# A minibinder against a betaproteobacterial dirigent protein

Target, a dirigent protein from Betaproteobacteria (possibly a single domain): MRFINLFTATLMTFFASQAIAESTIVVTHPAIPAPTFLDLGKTGQSIGDIRIWHFPAKADNGGDLMTDWIMTTTGIVENKKIEYRIMNAVFSFGDGTKDQITIQGIGQYSSLKEALDESAVTRRAITGGTGKFANSIGWVETMHLKDGSWKHTLYLK

Starting minibinder, 92 residues: MSIQLKIKAQGKILNKAFRALEGKVSSYQVPKSPESDRLLDQAYDLLELAGPYDKVIPGIVHEGQLPPEENEKLLAAMERVAKEIIELIARN

Co-folded model of the target and the binder:
Amino acid sequence: MRFINLFTATLMTFFASQAIAESTIVVTHPAIPAPTFLDLGKTGQSIGDIRIWHFPAKADNGGDLMTDWIMTTTGIVENKKIEYRIMNAVFSFGDGTKDQITIQGIGQYSSLKEALDESAVTRRAITGGTGKFANSIGWVETMHLKDGSWKHTLYLK
Amino acid sequence: MSIQLKIKAQGKILNKAFRALEGKVSSYQVPKSPESDRLLDQAYDLLELAGPYDKVIPGIVHEGQLPPEENEKLLAAMERVAKEIIELIARN
């Protein structure tokens, strides 16, 4: 009956390769400060413009954190006041030296705004982490709430 | 100073005002309003027109610049919108 054992081992190998554990972290903060803006292109909106934020936030897991965001304009939709910005961010928990989650994604933005419209939702990849978040994988849903505050839901697998 | 150089210089002033207003509206230091929306929209359009003036060589009309007779109107509009932005920020 070696065929039954081989089939069972193959099926168990397939299931063992799946990551089934899920958890969430909800990060909230009030309205963001004005960014540090670097105008690296022509006068006005240009490809290569950089927006930088550094500000505190709170997590529902009881942790305080700092978050750092860099957005780079990589595309401009001519005549529509719409642009694409690649975002890189870090959530640095506790003292910020050990436990970090890293995030990357692209979004479509109004060229007249530093950030997402109210009620807009974006999704960005969790690209990794450090310390207790080592090997993190998943995504973040970012929501700009009507009261001006922000909610980031980290879906960790 | 040539009108083209004045447009280039005013572009820096208008861009700084545009960024300040955008940042203050997004951080709720200035309320979002029809006035703030209009000023951001107007500043954006004027800055797009001003971009070709970044590489001014005096006496040469570069590709993308307005016809010379339109430069005074562009400069005046840029000055007016920058002043309106600064005044909006100051009263909030």
């Amino acid at each position: 009956m070696r065929f039954i054992n081989l089939f069972t081992a193959t099926l168990m190998t397939f299931f063992a390769s799946q990551a089934i554990a899920e958890s969430t972290i909800v990060v909230t903060h009030p309205a963001i400060p004005a960014p540090t803006f670097l105008d690296l292109g022509k006068t006005g909106q240009s490809i290569g413009d950089i927006r930088i934020w550094h500000f505190p936030a709170k997590a529902d897991n009881g942790g305080d954190l700092m978050t750092d965001w860099i957005m780079t304009t990589t595309g401009i939709v001519e005549n529509k006041k719409i642009e694409y910005r690649i975002m890189n961010a870090v959530f640095s928990f506790g003292d910020g030296t050990k436990d970090q989650i890293t995030i990357q994604g692209i979004g479509q933005y109004s060229s007249l705004k530093e950030a997402l419209d109210e009620s807009a939702v974006t999704r960005r990849a969790i690209t990794g982490g450090t310390g207790k978040f080592a090997n993190s994988i998943g995504w973040v849903e970012t929501m700009h709430l009507k009261d001006g505050s922000w909610k980031h839901t980290l879906y960790l697998k | 100073m040539s009108i083209q150089l004045k447009i280039k210089a005013q572009g820096k002033i208008l861009n700084k005002a545009f960024r300040a207003l955008e940042g203050k509206v997004s951080s709720y230091q200035v309320p979002k309003s029809p006035e703030s929306d209009r000023l951001l929209d107007q500043a954006y359009d004027l800055l797009e027109l001003a971009g070709p003036y970044d590489k001014v060589i005096p006496g040469i009309v570069h590709e993308g610049q307005l016809p010379p007779e339109e430069n005074e109107k562009l400069l005046a509009a840029m000055e007016r919108v920058a002043k309106e932005i600064i005044e909006l920020i100051a009263r909030n």

The site consisted mostly of target loops. Binder helix 1 and the following loop met target P33, F37, D39, L112 to E114, and E118. Binder helix 2 lay against target K42 to Q45, K81, S111 and L112.

All structures and all gains, losses and neutral outcomes were computed, not measured. Each candidate was made from the running best and compared with it.

## Helix 2 and the loop beyond it

The first candidate replaced Y with K at position 44 and D with E at position 45, and was predicted to bind far worse. Binder Y44 had rested against target Q45, K81, S111 and L112, while binder D45 formed a salt bridge with K81. The candidate could not be placed reliably, so its contacts were unknown. Losing an aromatic surface while adding positive charge near K81 was a plausible cause, though neither replacement was isolated.

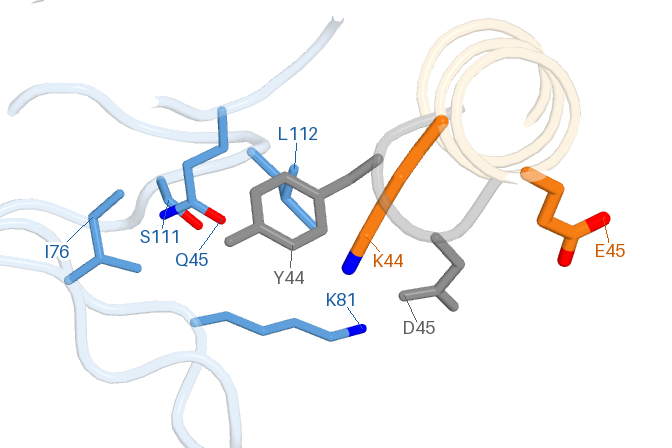
Y to K at position 44 and D to E at position 45, with old side chains gray, new ones orange, and target residues including Q45, K81 and L112 blue. In every panel, a dashed line is a polar contact in that particular model; some don't hold up in repeat predictions, and the text doesn't count them.

With V to P at position 61 and H to K at position 62, the modelled interface improved. Neither loop position held a steady target contact before or after. Elsewhere, binder R19 gained a salt bridge to target D49, binder Y28 gained a hydrogen bond to target H144, and binder E22 lost its bond to the backbone of target E114. The effect was presumably indirect, perhaps through the loop's shape. Both replacements were carried forward.

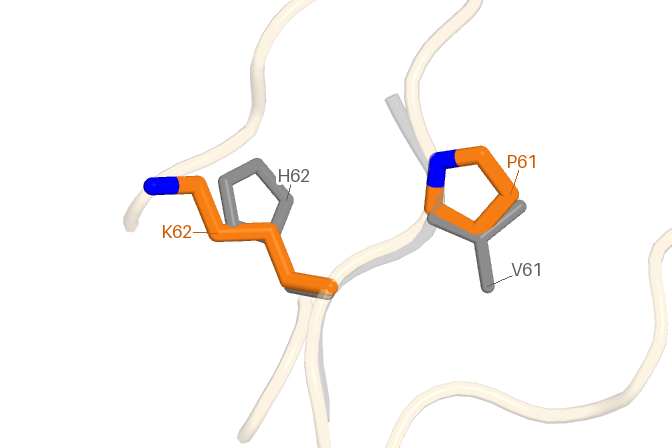
V to P at position 61 and H to K at position 62, with no target residue near enough to draw.

## Helix 1 and the target's L112 loop

For E to K at position 22, predicted affinity rose sharply. Binder E22 had lain along target L112, K113 and E114, hydrogen bonding to the K113 backbone but placing its negative charge beside that of E114. Lysine kept the packing and bonded to the backbone of target S111 instead. Relief of the acidic repulsion probably outweighed the new proximity to positively charged target R51. K22 joined the running best.

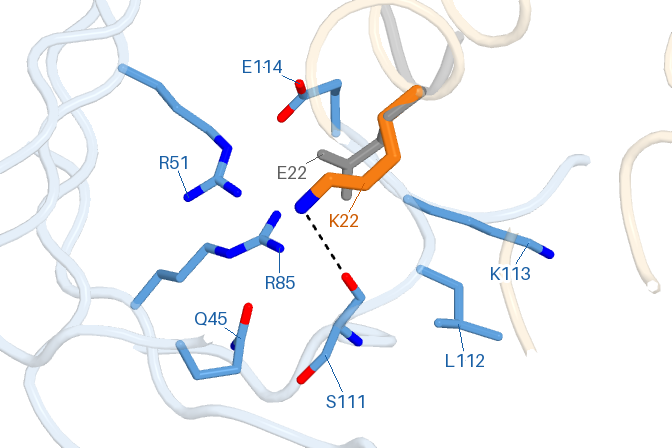
E to K at position 22, with target R51, S111, L112, K113 and E114.

Replacing G with H at position 23 was predicted to be deleterious. Glycine had only grazed target A34 and E114, whereas histidine leaned on P33 and A34 and bonded to the A34 backbone. Binder S26 and Y28 also gained hydrogen bonds to the target backbone, but binder S27 left target P33, and Y28 lost target A31 and E118. The added bulk seemed to displace its neighbours, and G23 stayed.

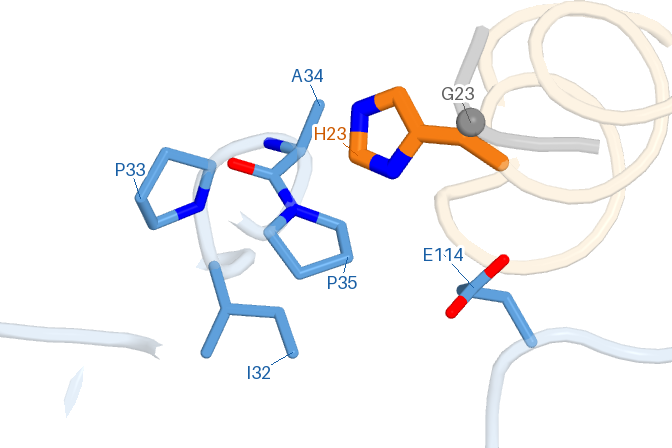
G to H at position 23, beside target P33, A34 and E114.

## Across the two helices

The next candidate combined S to V at position 27 with Y to H at position 44, and the modelled interface deteriorated greatly. Binder V27 kept target P33 but lost A34. Binder H44 kept target K81 and L112 but lost Q45 and S111, and binder L47 came away from target T43. The smaller ring may have covered this patch less well, although valine could also have contributed. Neither was retained.

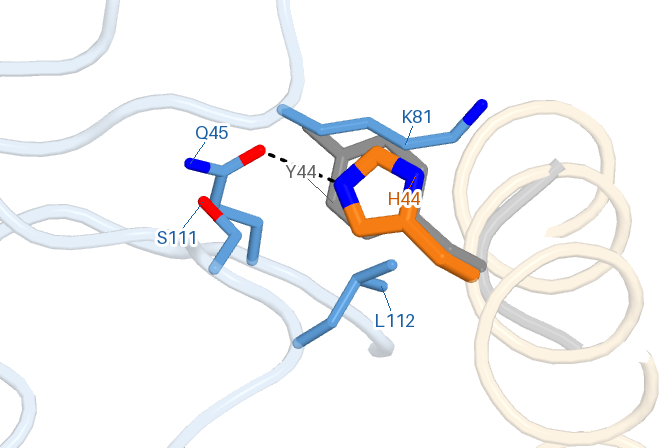
Y to H at position 44, among target Q45, K81, S111 and L112.

K to R at position 32 was predicted to be neutral. This binder loop lysine had scarcely reached target K113. Arginine formed a salt bridge with target D117 but also approached the positive charge of K113, so attraction and repulsion may have cancelled. The running best kept K32.

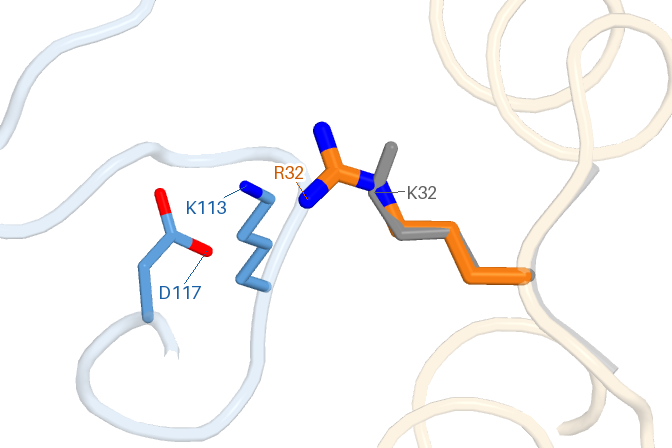
K to R at position 32, near target K113 and D117.

Predicted affinity fell steeply with K to Q at position 22 and D to L at position 54. Binder K22 had lain along the target's L112 loop, and binder D54 had hydrogen bonded to the side chain and backbone of target T43. No dependable arrangement of the new complex emerged, and the pair was dropped. Glutamine lacks lysine's charge and leucine's side chain cannot accept hydrogen bonds, so either could have been responsible.

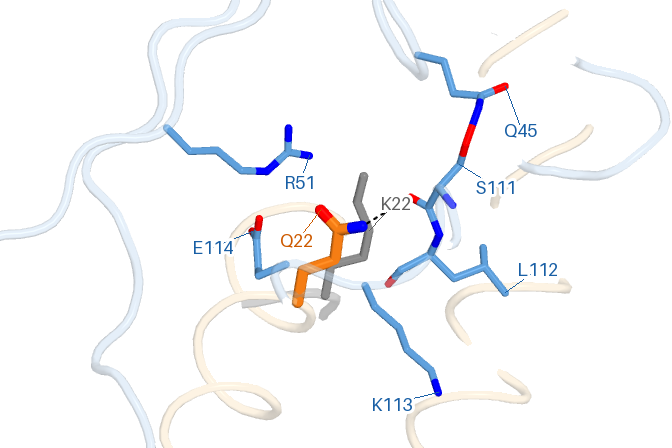
K to Q at position 22, with target R51 and S111 to E114.

A candidate with F to L at position 18 and D to K at position 41 was likewise predicted to bind far worse. Binder F18 had pressed against target L112, while the smaller leucine found no lasting partner. At position 41, a salt bridge with target K81 became a pairing of like charges. Lost packing and new repulsion probably both mattered, and neither replacement was kept.

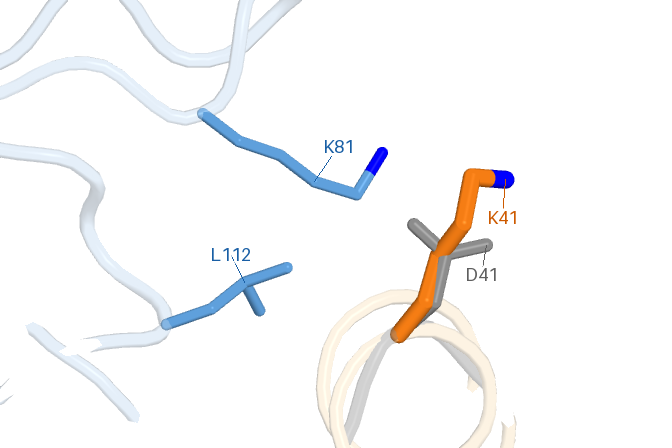
D to K at position 41, with target K81 and L112.

## The target's P33 and T43 loops

K to V at position 22 together with G to N at position 23 lowered predicted affinity. Valine still touched target L112 to E114, but lacked the positive charge and the bond to the S111 backbone. Asparagine settled against target A34. As with histidine at 23, binder S26 gained a bond to the target E114 backbone while binder S27 lost target P33, again suggesting crowding. The running best was unchanged.

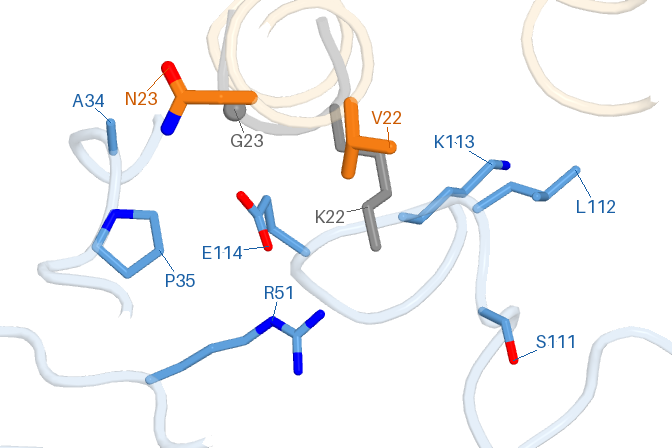
K to V at position 22 and G to N at position 23, near target A34 and S111 to E114.

Replacing L with G at position 47 left predicted binding about the same. Leucine had rested on target T43, whereas glycine only skimmed T43 and G44. Binder N15 now met T43, and binder E48 bonded to the backbone of target Q45, possibly compensating. L47 appeared dispensable but remained in place.

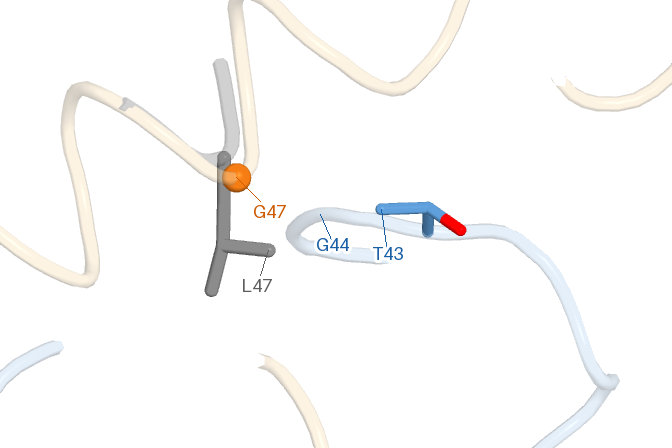
L to G at position 47, beside target T43 and G44.

After Y to V at position 28 and D to V at position 54, the modelled interface deteriorated. Binder Y28 had covered target A31 and G148 and hydrogen bonded to E118 and H144, while binder D54 held target T43. The short, nonpolar valines made only glancing contact, and binder S27 lost target P33. Either set of lost hydrogen bonds could have explained the result, and the candidate was set aside.

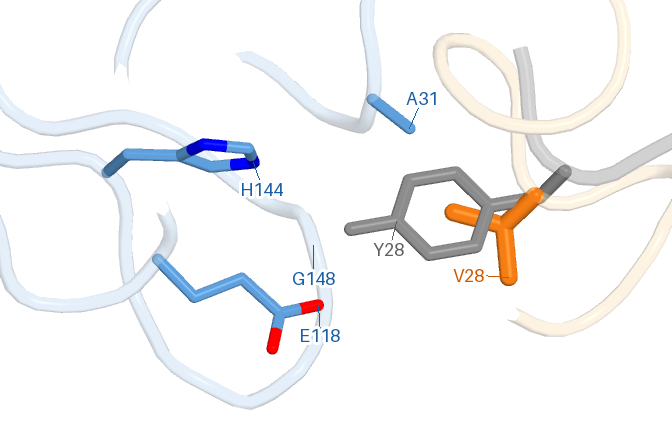
Y to V at position 28, with target A31, E118, H144 and G148.

S to Y at position 26 made no appreciable difference to predicted affinity. Serine had touched target E114. Tyrosine also spread over target I32 to P35, W53, A115 and W150, and hydrogen bonded to W53. The contacts did not explain why this broader coverage brought no gain. S26 was retained.

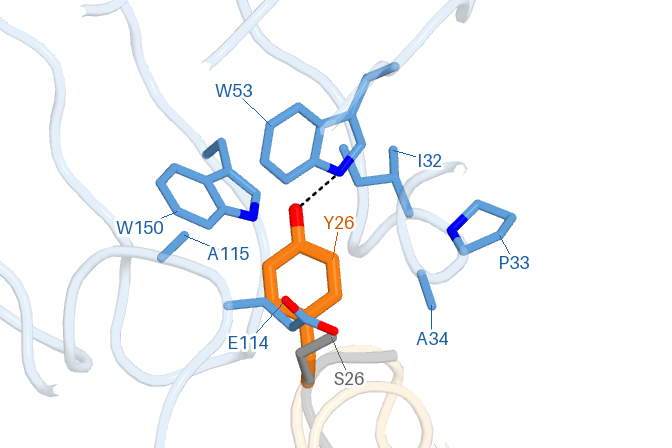
S to Y at position 26, among target I32, P33, W53, E114 and W150.

## Around target K81 and F37

D to W at position 45 with D to T at position 54 was predicted to be strongly deleterious. Tryptophan lay against target N79 and K81 but could not reproduce the salt bridge to K81. Threonine, although polar, lost the hydrogen bonds to target T43. New packing, including binder N15 against T43, apparently did not make up for these losses, so both aspartates stayed.

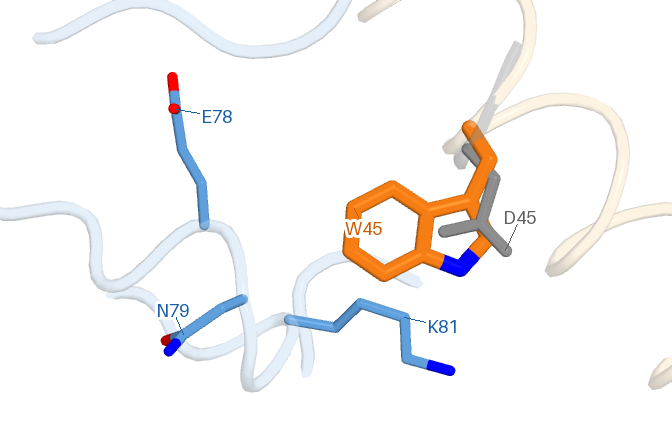
D to W at position 45, near target E78, N79 and K81.

With G to P at position 11 and D to L at position 45, predicted affinity dropped far below that of the running best. Proline, like glycine, only brushed target T43, which binder N15 again contacted. Leucine touched target K81 without pairing with its charge. The lost salt bridge was one likely cost, and proline's tendency to disrupt a helix was another. Neither was carried forward.

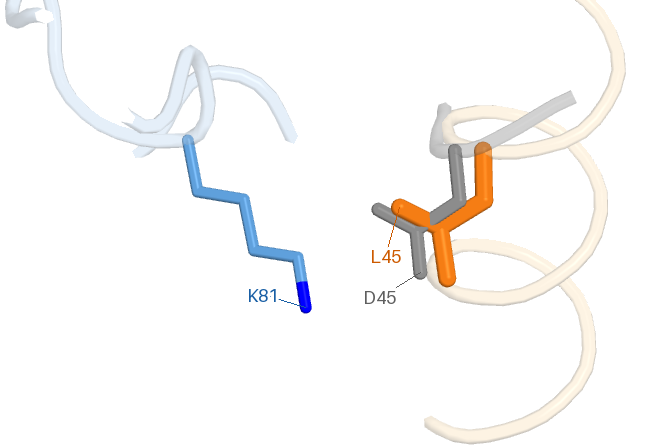
D to L at position 45, beside target K81.

A candidate carrying R to V at position 19 and K to D at position 55 was predicted to bind better. Binder R19 had lain on target F37 and formed salt bridges with D39 and D49, but it also sat near positively charged R51. Valine kept only the F37 contact. Loop position 55 had no steady partner in either form, and binder Y44 lost target Q45. Removing the repulsion from R51 may have outweighed the lost salt bridges, though an indirect effect of D55 could not be excluded. Both replacements were kept.

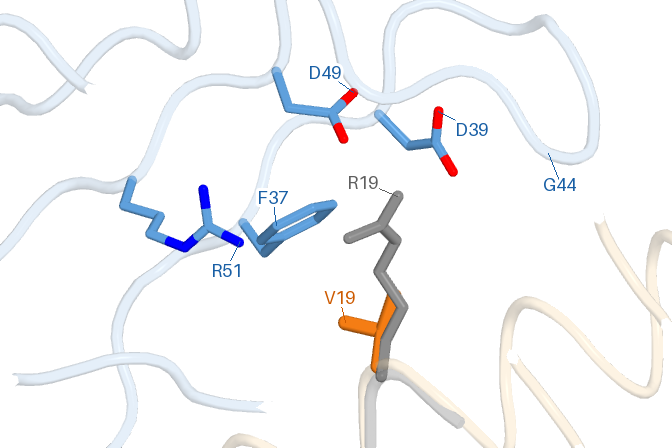
R to V at position 19, with target F37, D39, D49 and R51.

## The whole interface

The overall best design was: MSIQLKIKAQGKILNKAFVALKGKVSSYQVPKSPESDRLLDQAYDLLELAGPYDDVIPGIPKEGQLPPEENEKLLAAMERVAKEIIELIARN

It carried V19, K22, D55, P61 and K62, had a confidently modelled interface, and was predicted to bind far better than the start.

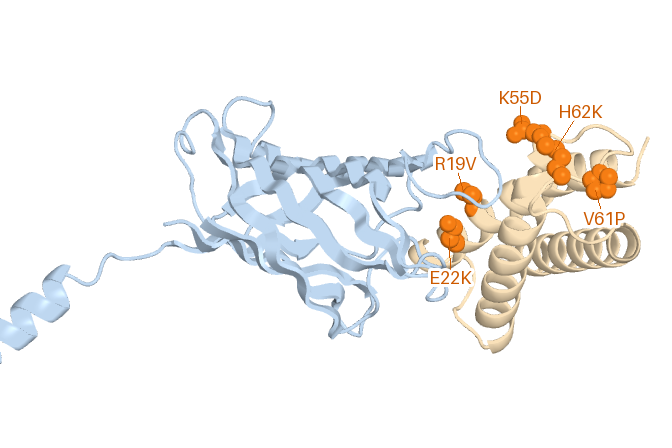
The final complex, with the target pale blue, the binder pale orange, and side chains that differ from the start as orange spheres.

The predictions most clearly favored lysine over glutamate at binder position 22, beside target E114. Evidence from paired replacements supported aromatic F18 and Y44 against target L112, acidic D41 and D45 at target K81, and aspartate at 54 to hydrogen bond with target T43. It also supported tyrosine at 28 to reach target E118 and H144, while a small hydrophobic residue at 19 sufficed against target F37.

The predictions disfavored candidates that added bulk at binder position 23, put positive charge beside target K81, or traded these polar anchors for nonpolar side chains. Extra contact at binder positions 26 and 32 brought no predicted benefit.